Mutational analysis of a minibinder against ribosomal protein L7AE

An exposed strand edge offers backbone hydrogen bonds, but a partner must also accommodate the side chains around it. At this site on the large ribosomal subunit protein L7AE from Bacillota, these include flexible lysines and an arginine beside nonpolar isoleucines, with the start of a helix and an aspartate-bearing loop nearby. The problem is to cover nonpolar surface without leaving polar groups cut off from both water and bonding partners.

Target sequence: MERLRSSKKRIIGLKQTLKAIKNGTVNIVYLANDADEPIKNSILEECRGKDIEIVQIDTMKKLGEACGIDVNASCASILKG

Starting binder, 67 residues: GLEIRVTIVDEDEDGVLFSIRMGGEVIEYIVDKEDFIEILLSYLKKYDVTSFTPDKEDPNTYIVTVP

This is the structural model for those sequences.
């Protein structure tokens, strides 16, 4: 998770993460294991057939902390540099 | 004290692009619009904010002062 913690261009949340996957502007997605199943399924389906690394994170709390925020995050990503 | 600059860079009906500048470091966030206020406040919660005022020269930037 060091890449997310050191990143400068962070995407947080389902809608913006899905949009970025569709637009091809990310190649890594962080997904919290305790996120709601429909959220996880939406991300996995959108990544299908694409060259995108999916990193599973134990909890939404840990993912939020890695993003530098004190709220739960179900998913996050980093804009390609 | 420390000065934090929050700039709303772009916004549409689905999302917000904002930046947080602190010292020489800038981090940009793209978030779902309905989450923007909660995320911004959660970031700022770890500081004891003493003022929150719009920048005189850029209405999209807010100056946040901490002790």
């Amino acid at each position: 998770m060091e890449r997310l913690r050191s990143s400068k261009k962070r995407i947080i949340g389902l809608k913006q993460t899905l949009k970025a996957i569709k637009n091809g502007t990310v190649n890594i997605v962080y997904l919290a294991n305790d996120a709601d199943e429909p959220i996880k399924n939406s991300i996995l389906e959108e990544c299908r057939g694409k060259d995108i690394e999916i990193v599973q994170i134990d909890t939404m709390k840990k993912l939020g902390e890695a993003c530098g925020i004190d709220v739960n995050a179900s998913c996050a990503s980093i804009l390609k540099g | 004290g420390l000065e934090i600059r929050v700039t709303i860079v772009d916004e549409d009906e689905d999302g917000v692009l904002f930046s947080i500048r602190m010292g020489g470091e800038v981090i940009e966030y793209i978030v779902d619009k309905e989450d923007f206020i909660e995320i911004l406040l959660s970031y700022l919660k770890k500081y004891d904010v003493t003022s929150f005022t719009p920048d005189k020269e850029d209405p999209n930037t807010y100056i946040v002062t901490v002790p």

All structures here are computed, so every effect on binding is a prediction rather than a measurement. Each design is made from, and compared with, the best binder so far, called the reference. Residues belong to the binder unless assigned to the target.

Design 1 combines Val31Ala, Asp32Ser and Glu38Gln. On the third strand, Val31 grazes target Ile12 and Gln16, while Asp32 rests against target Gly13 and Lys15 and hydrogen-bonds to the target backbone at Lys15 and Gln16. Glu38, in the helix, contacts target Val71. The binder bearing these mutations is predicted to engage the target less tightly than the reference does. All three replacements make only marginal contact, and Glu34 loses its salt bridge to target Lys15. Loss of the Asp32 hydrogen bonds is a plausible cause, although it is not isolated.

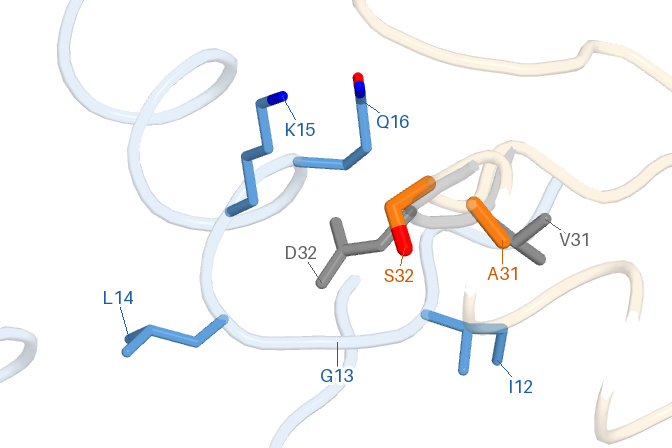
Asp32Ser and Val31Ala near target Ile12 to Gln16, with old side chains gray, new ones orange and target residues blue. In every panel, a dashed line is a polar contact in that particular model; the description keeps to bonds found in a majority of the models.

Design 2 carries Ile27Gln, Glu28Met and Lys46Arg. Ile27 lies against target Arg10, the Glu28 backbone pairs with target Lys8 and Arg10, and helical Lys46 hydrogen-bonds to the backbone of target Gly68. The mutations are expected to render the binder less potent at binding. The backbone bonds persist, Gln27 hydrogen-bonds to target Arg10, and Met28 contacts target Lys9. These contacts do not readily explain the decline.

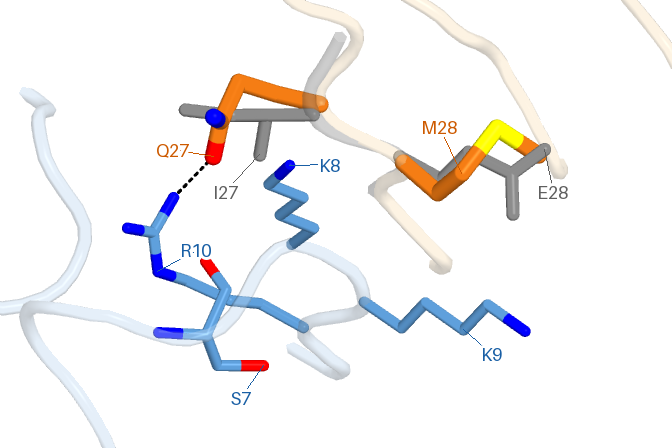
Glu28Met and Ile27Gln beside target Ser7 to Arg10.

Design 3 places Val26Trp, Ile27Tyr and Glu28Trp along the third strand, where the original residues meet target Lys8 and Arg10. For this variant, the modeled interface binds worse. Tyr27 contacts both of those residues and Trp28 reaches target Lys9, but Trp26 remains peripheral and Lys46 loses its bond to target Gly68. Large rings may gain little against such mobile, charged side chains.

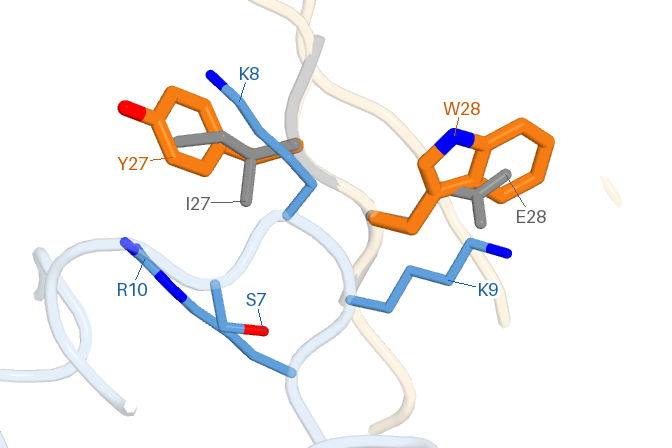
Glu28Trp and Ile27Tyr beside target Ser7 to Arg10.

Design 4 introduces Glu57Asn in a loop with no steady target contact. The mutation is predicted to be inconsequential. Asn57 is equally uninvolved, which probably explains why removing the charge matters little.

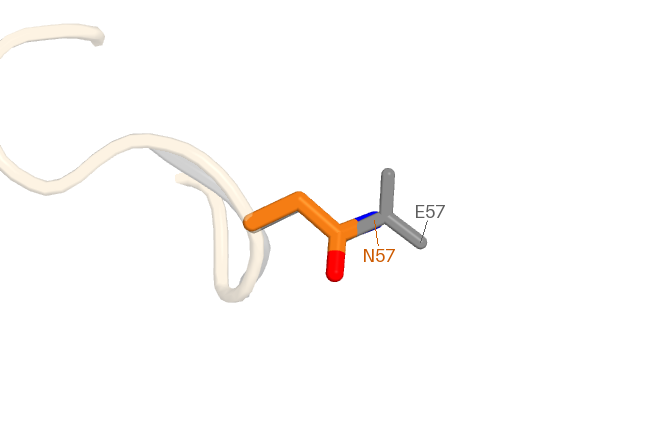
Glu57Asn, with no target residue close enough to show.

Design 5 makes Lys33Arg at a helical position that does not engage the target. With arginine in place, computed affinity roughly holds. The charge is conserved and Arg33 finds no lasting partner, although Ser42 gains contact with target Val71.

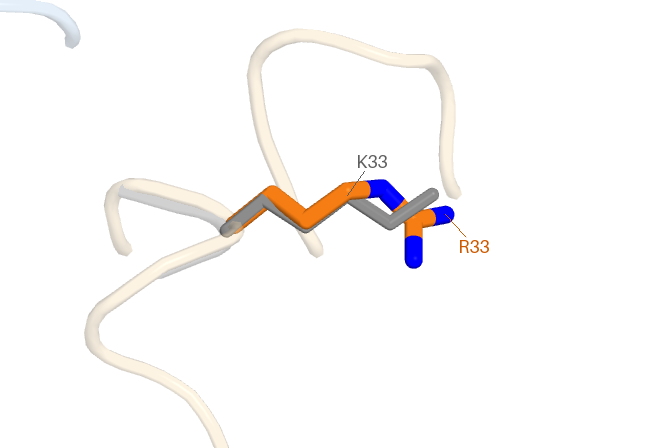
Lys33Arg, with no target residue in range.

Design 6 combines Tyr29Val, Glu34Tyr and Lys45Arg. On the strand, Tyr29 covers target Arg10 and Ile12 and hydrogen-bonds to that arginine and the backbone of target Cys67. In the helix, Glu34 pairs with target Lys15, and Lys45 brushes target Asp70. The modeled complex binds about as tightly as the reference. Val29 keeps the packing without the hydrogen bonds and Tyr34 disengages, while salt bridges form from Arg45 to target Asp70 and from Asp14 to target Lys15. Gains and losses may cancel.

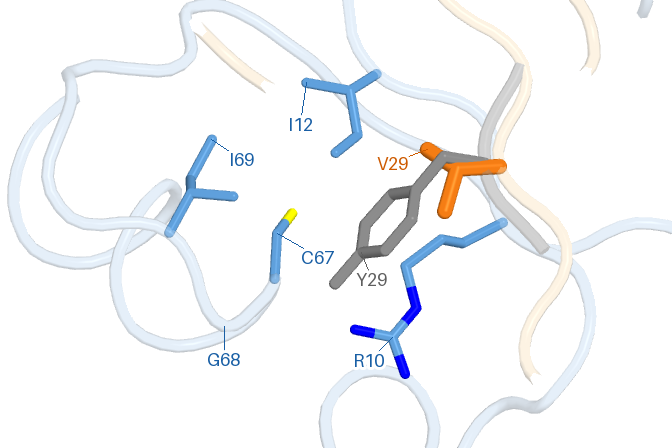
Tyr29Val among target Arg10, Ile12 and Cys67 to Ile69.

Design 7 introduces Val26Ala where the valine only skims target Lys8. This binder is predicted to engage the target about as tightly as the reference does. Ala26 makes the same glancing contact, suggesting that this side chain contributes little.

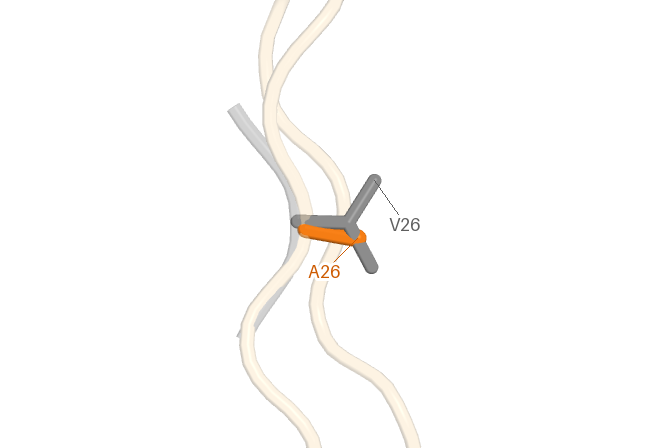
Val26Ala, with no target residue near enough to draw.

Design 8 carries Asp32Glu, Glu34Ile and Ile39Leu. The two acidic residues meet the target helix around its Lys15, and helical Ile39 contacts target Ile69. These mutations are predicted to make the binder less potent at binding. Leu39 keeps its contact, but Glu32 retains only the bond to the target Lys15 backbone, and Ile34 cannot form the salt bridge. Hydrogen bonds from Asp14, Ser42 and Lys46 also disappear, so a broadly weakened polar network may be responsible.

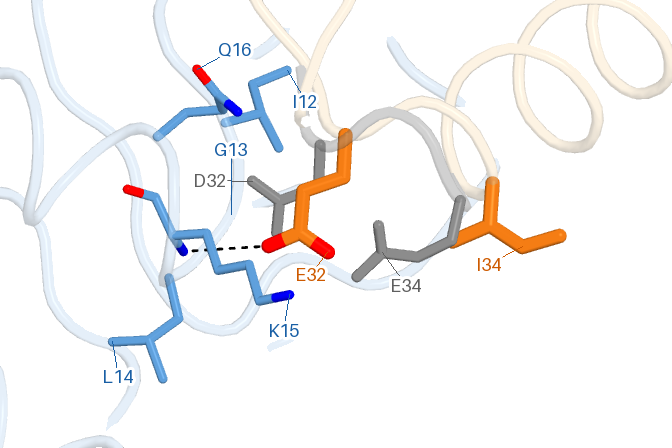
Asp32Glu and Glu34Ile near target Ile12 to Gln16.

Design 9 combines Glu28Gln, Asp32Ser and Lys46Arg, at positions bonded to the backbone of the target's strand, helix and loop, respectively. The resulting interface is computed to bind worse, and the starting binder remains the reference. Gln28 preserves strand pairing and Arg46 forms a salt bridge with target Asp70, but Ser32 again scarcely reaches the target. The decline in both serine designs suggests a role for a carboxylate here, a group well suited to the free backbone amides at the start of a helix.

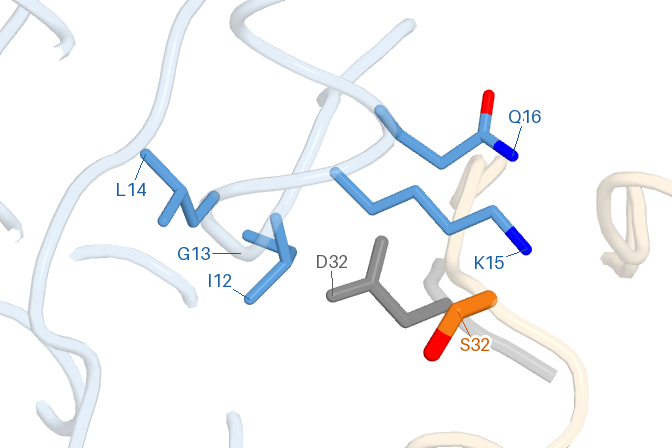
Asp32Ser facing target Ile12 to Gln16.

Design 10 carries Leu2Phe, Tyr29Phe and Lys45Ser. Leu2 has no steady target contact, Tyr29 engages target Arg10, Ile12 and Cys67, and Lys45 lies at the edge of target Asp70. The combination is predicted to be beneficial and becomes the reference. Phe2 stays off the interface, Phe29 retains the packing without the hydroxyl, and Ser45 and Ser42 hydrogen-bond to target Asp70. Ile39 gains contact with target Ile12, as does Ser42 with target Ile69. The binder helix may sit more closely, although no single mutation can be credited.

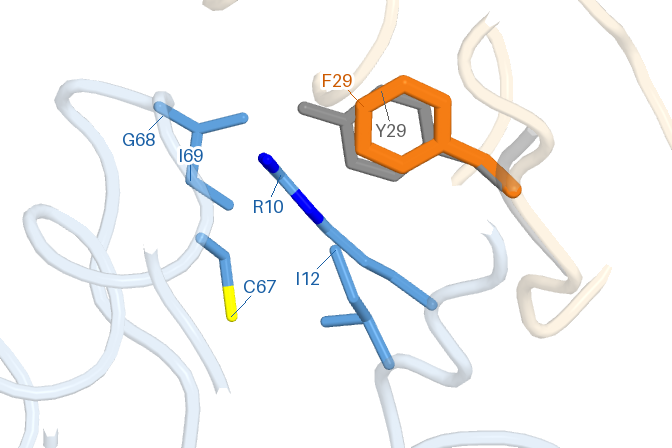
Tyr29Phe among target Arg10, Ile12 and Cys67 to Ile69.

Design 11 introduces Asp32Tyr, Tyr43Gln and Lys46Ser. Asp32 caps the target helix, Tyr43 lightly touches target Gly68 and Ile69, and Lys46 bonds to target Gly68. With these mutations, predicted affinity falls sharply. The binder can no longer be placed reliably, so its new contacts are unknown. A bulky ring in place of the cap could be disruptive, but the other mutations may contribute.

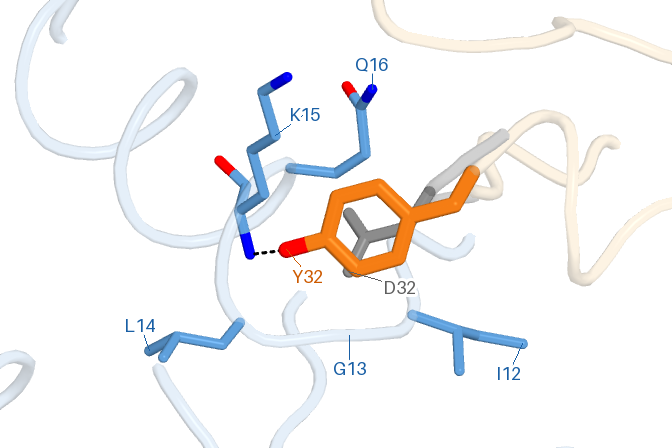
Asp32Tyr with target Ile12 to Gln16.

Design 12 makes Glu28Asp, Asp32Glu and Lys46Arg, conserving charge at positions bonded to the target's strand, helix and loop. The complex is expected to bind about as tightly as the reference, which is retained. Asp28 and Arg46 keep their bonds to the target backbone. Glu32 hydrogen-bonds to the backbone of target Leu14, Lys15 and Gln16 and forms a salt bridge with that lysine. Glutamate thus appears able to serve as the cap, although design 8 suggests that this depends on context.

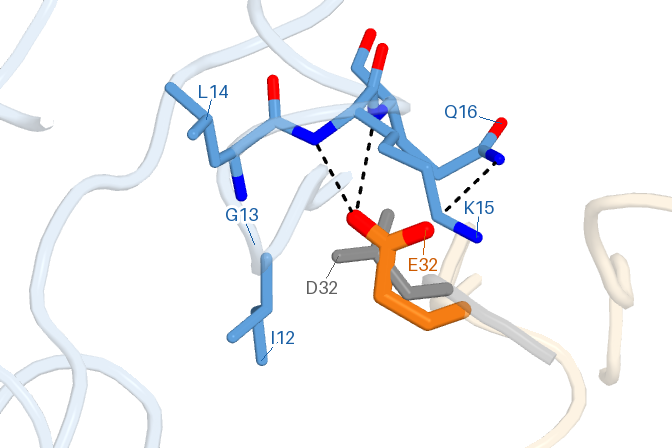
Asp32Glu facing target Ile12 to Gln16.

Design 13 combines Ile30Val, Ser45Ala and Lys46Arg. Ile30 pairs its backbone with target Arg10 and Ile12 and rests on target Ile11 and Gln16. Ser45 and Lys46 bond to target Asp70 and Gly68, respectively. This binder is predicted to engage the target less tightly than the reference does. Val30 and Arg46 keep the same partners, but Ala45 disengages and Ser42 loses a hydrogen bond to target Asp70. The lost bonds, or the smaller nonpolar surface of valine, could account for the result.

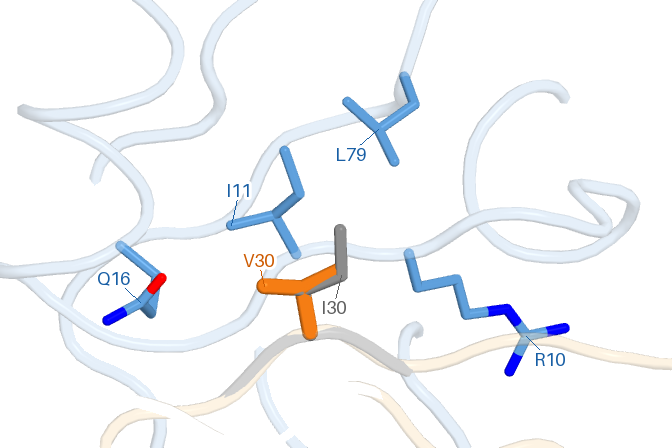
Ile30Val among target Arg10, Ile11, Gln16 and Leu79.

Design 14 introduces Ser42Gly alone. The serine sits against target Ile69 and Val71 and hydrogen-bonds to target Asp70 and Val71. The mutation is predicted to render the binder more potent at binding, and it is carried forward. Gly42 makes a backbone-to-backbone hydrogen bond with target Asp70, while the former side-chain contacts and the Ser45 bond to that aspartate disappear. Although glycine usually destabilizes helices, its small size may let the two backbones fit together more comfortably.

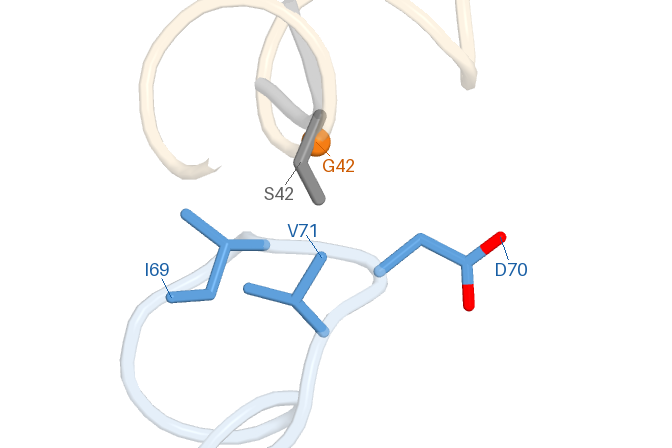
Ser42Gly opposite target Ile69, Asp70 and Val71.

Design 15 carries Ile37Trp and Leu41Phe in the helix and Pro67Ala at the C terminus, all at positions without steady target contact. For this variant, the modeled interface binds better, making it the reference. The new residues also lack steady contact, so direct interactions do not explain the gain. An effect on the binder's own fold is possible.

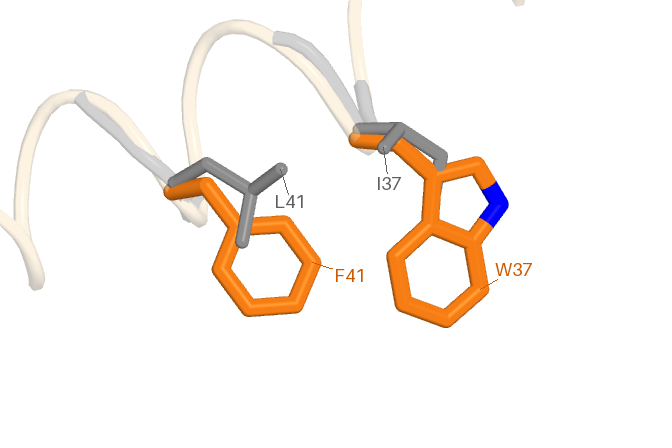
Ile37Trp and Leu41Phe, with no target residue in range.

Design 16 combines Ile27Val, Glu28Arg and Phe29Lys. Ile27 and Glu28 run alongside target Lys8 and Arg10, and Phe29 covers target Arg10 and Ile12. The combination is predicted to be strongly detrimental. No reliable bound arrangement emerges. Added positive charge beside a basic strand and loss of the ring over target Ile12 are plausible causes that cannot be separated here.

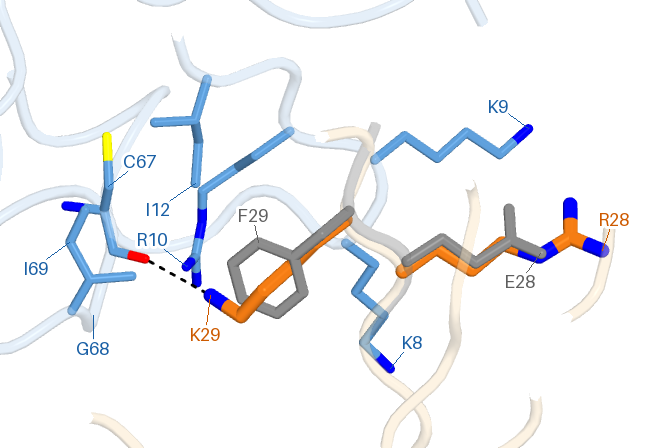
Phe29Lys and Glu28Arg with target Lys8 to Arg10, Ile12 and Cys67 to Ile69.

The best binder overall is design 15, which is predicted to bind far better than the starting sequence. It carries Leu2Phe, Tyr29Phe, Ile37Trp, Leu41Phe, Ser42Gly, Lys45Ser and Pro67Ala.

Final sequence: GFEIRVTIVDEDEDGVLFSIRMGGEVIEFIVDKEDFWEILFGYLSKYDVTSFTPDKEDPNTYIVTVA

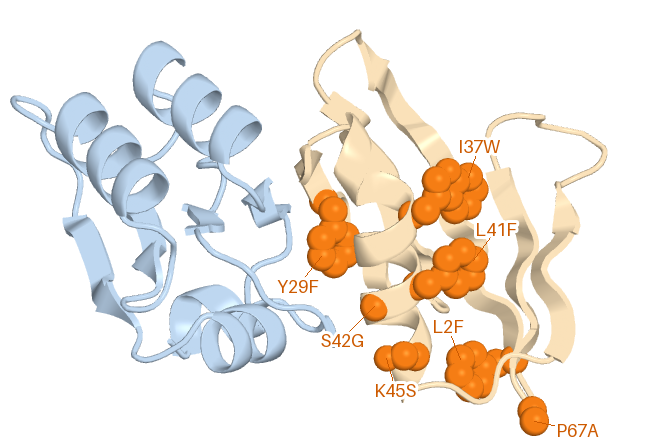
The final complex, with the target pale blue, the binder pale orange and side chains that differ from the start as orange spheres.

The predictions favor a binder whose strand pairs with target Lys8, Arg10 and Ile12 through the backbone of positions 28 and 30. Nonpolar side chains support this pairing: isoleucine at 27, phenylalanine at 29 over target Ile12, and isoleucine at 30 against target Ile11 and Leu79. A carboxylate at 32 caps the target helix, while Asp12, Glu25 and Glu34 pair with target Lys19, Lys8 and Lys15, respectively.

Along the binder helix, the predictions favor Glu38 against target Val71, Ile39 against target Ile12 and Ile69, Lys46 reaching target Gly68, and glycine at 42 beside target Asp70, the only gain traced to a single mutation. The group Trp37, Phe41 and Ala67 is also favored despite lying outside the interface. On the evidence of combined mutations, the predictions disfavor serine or tyrosine at 32, a run of bulky aromatics at 26 to 28, and positive charges at 28 and 29 facing the target's basic strand.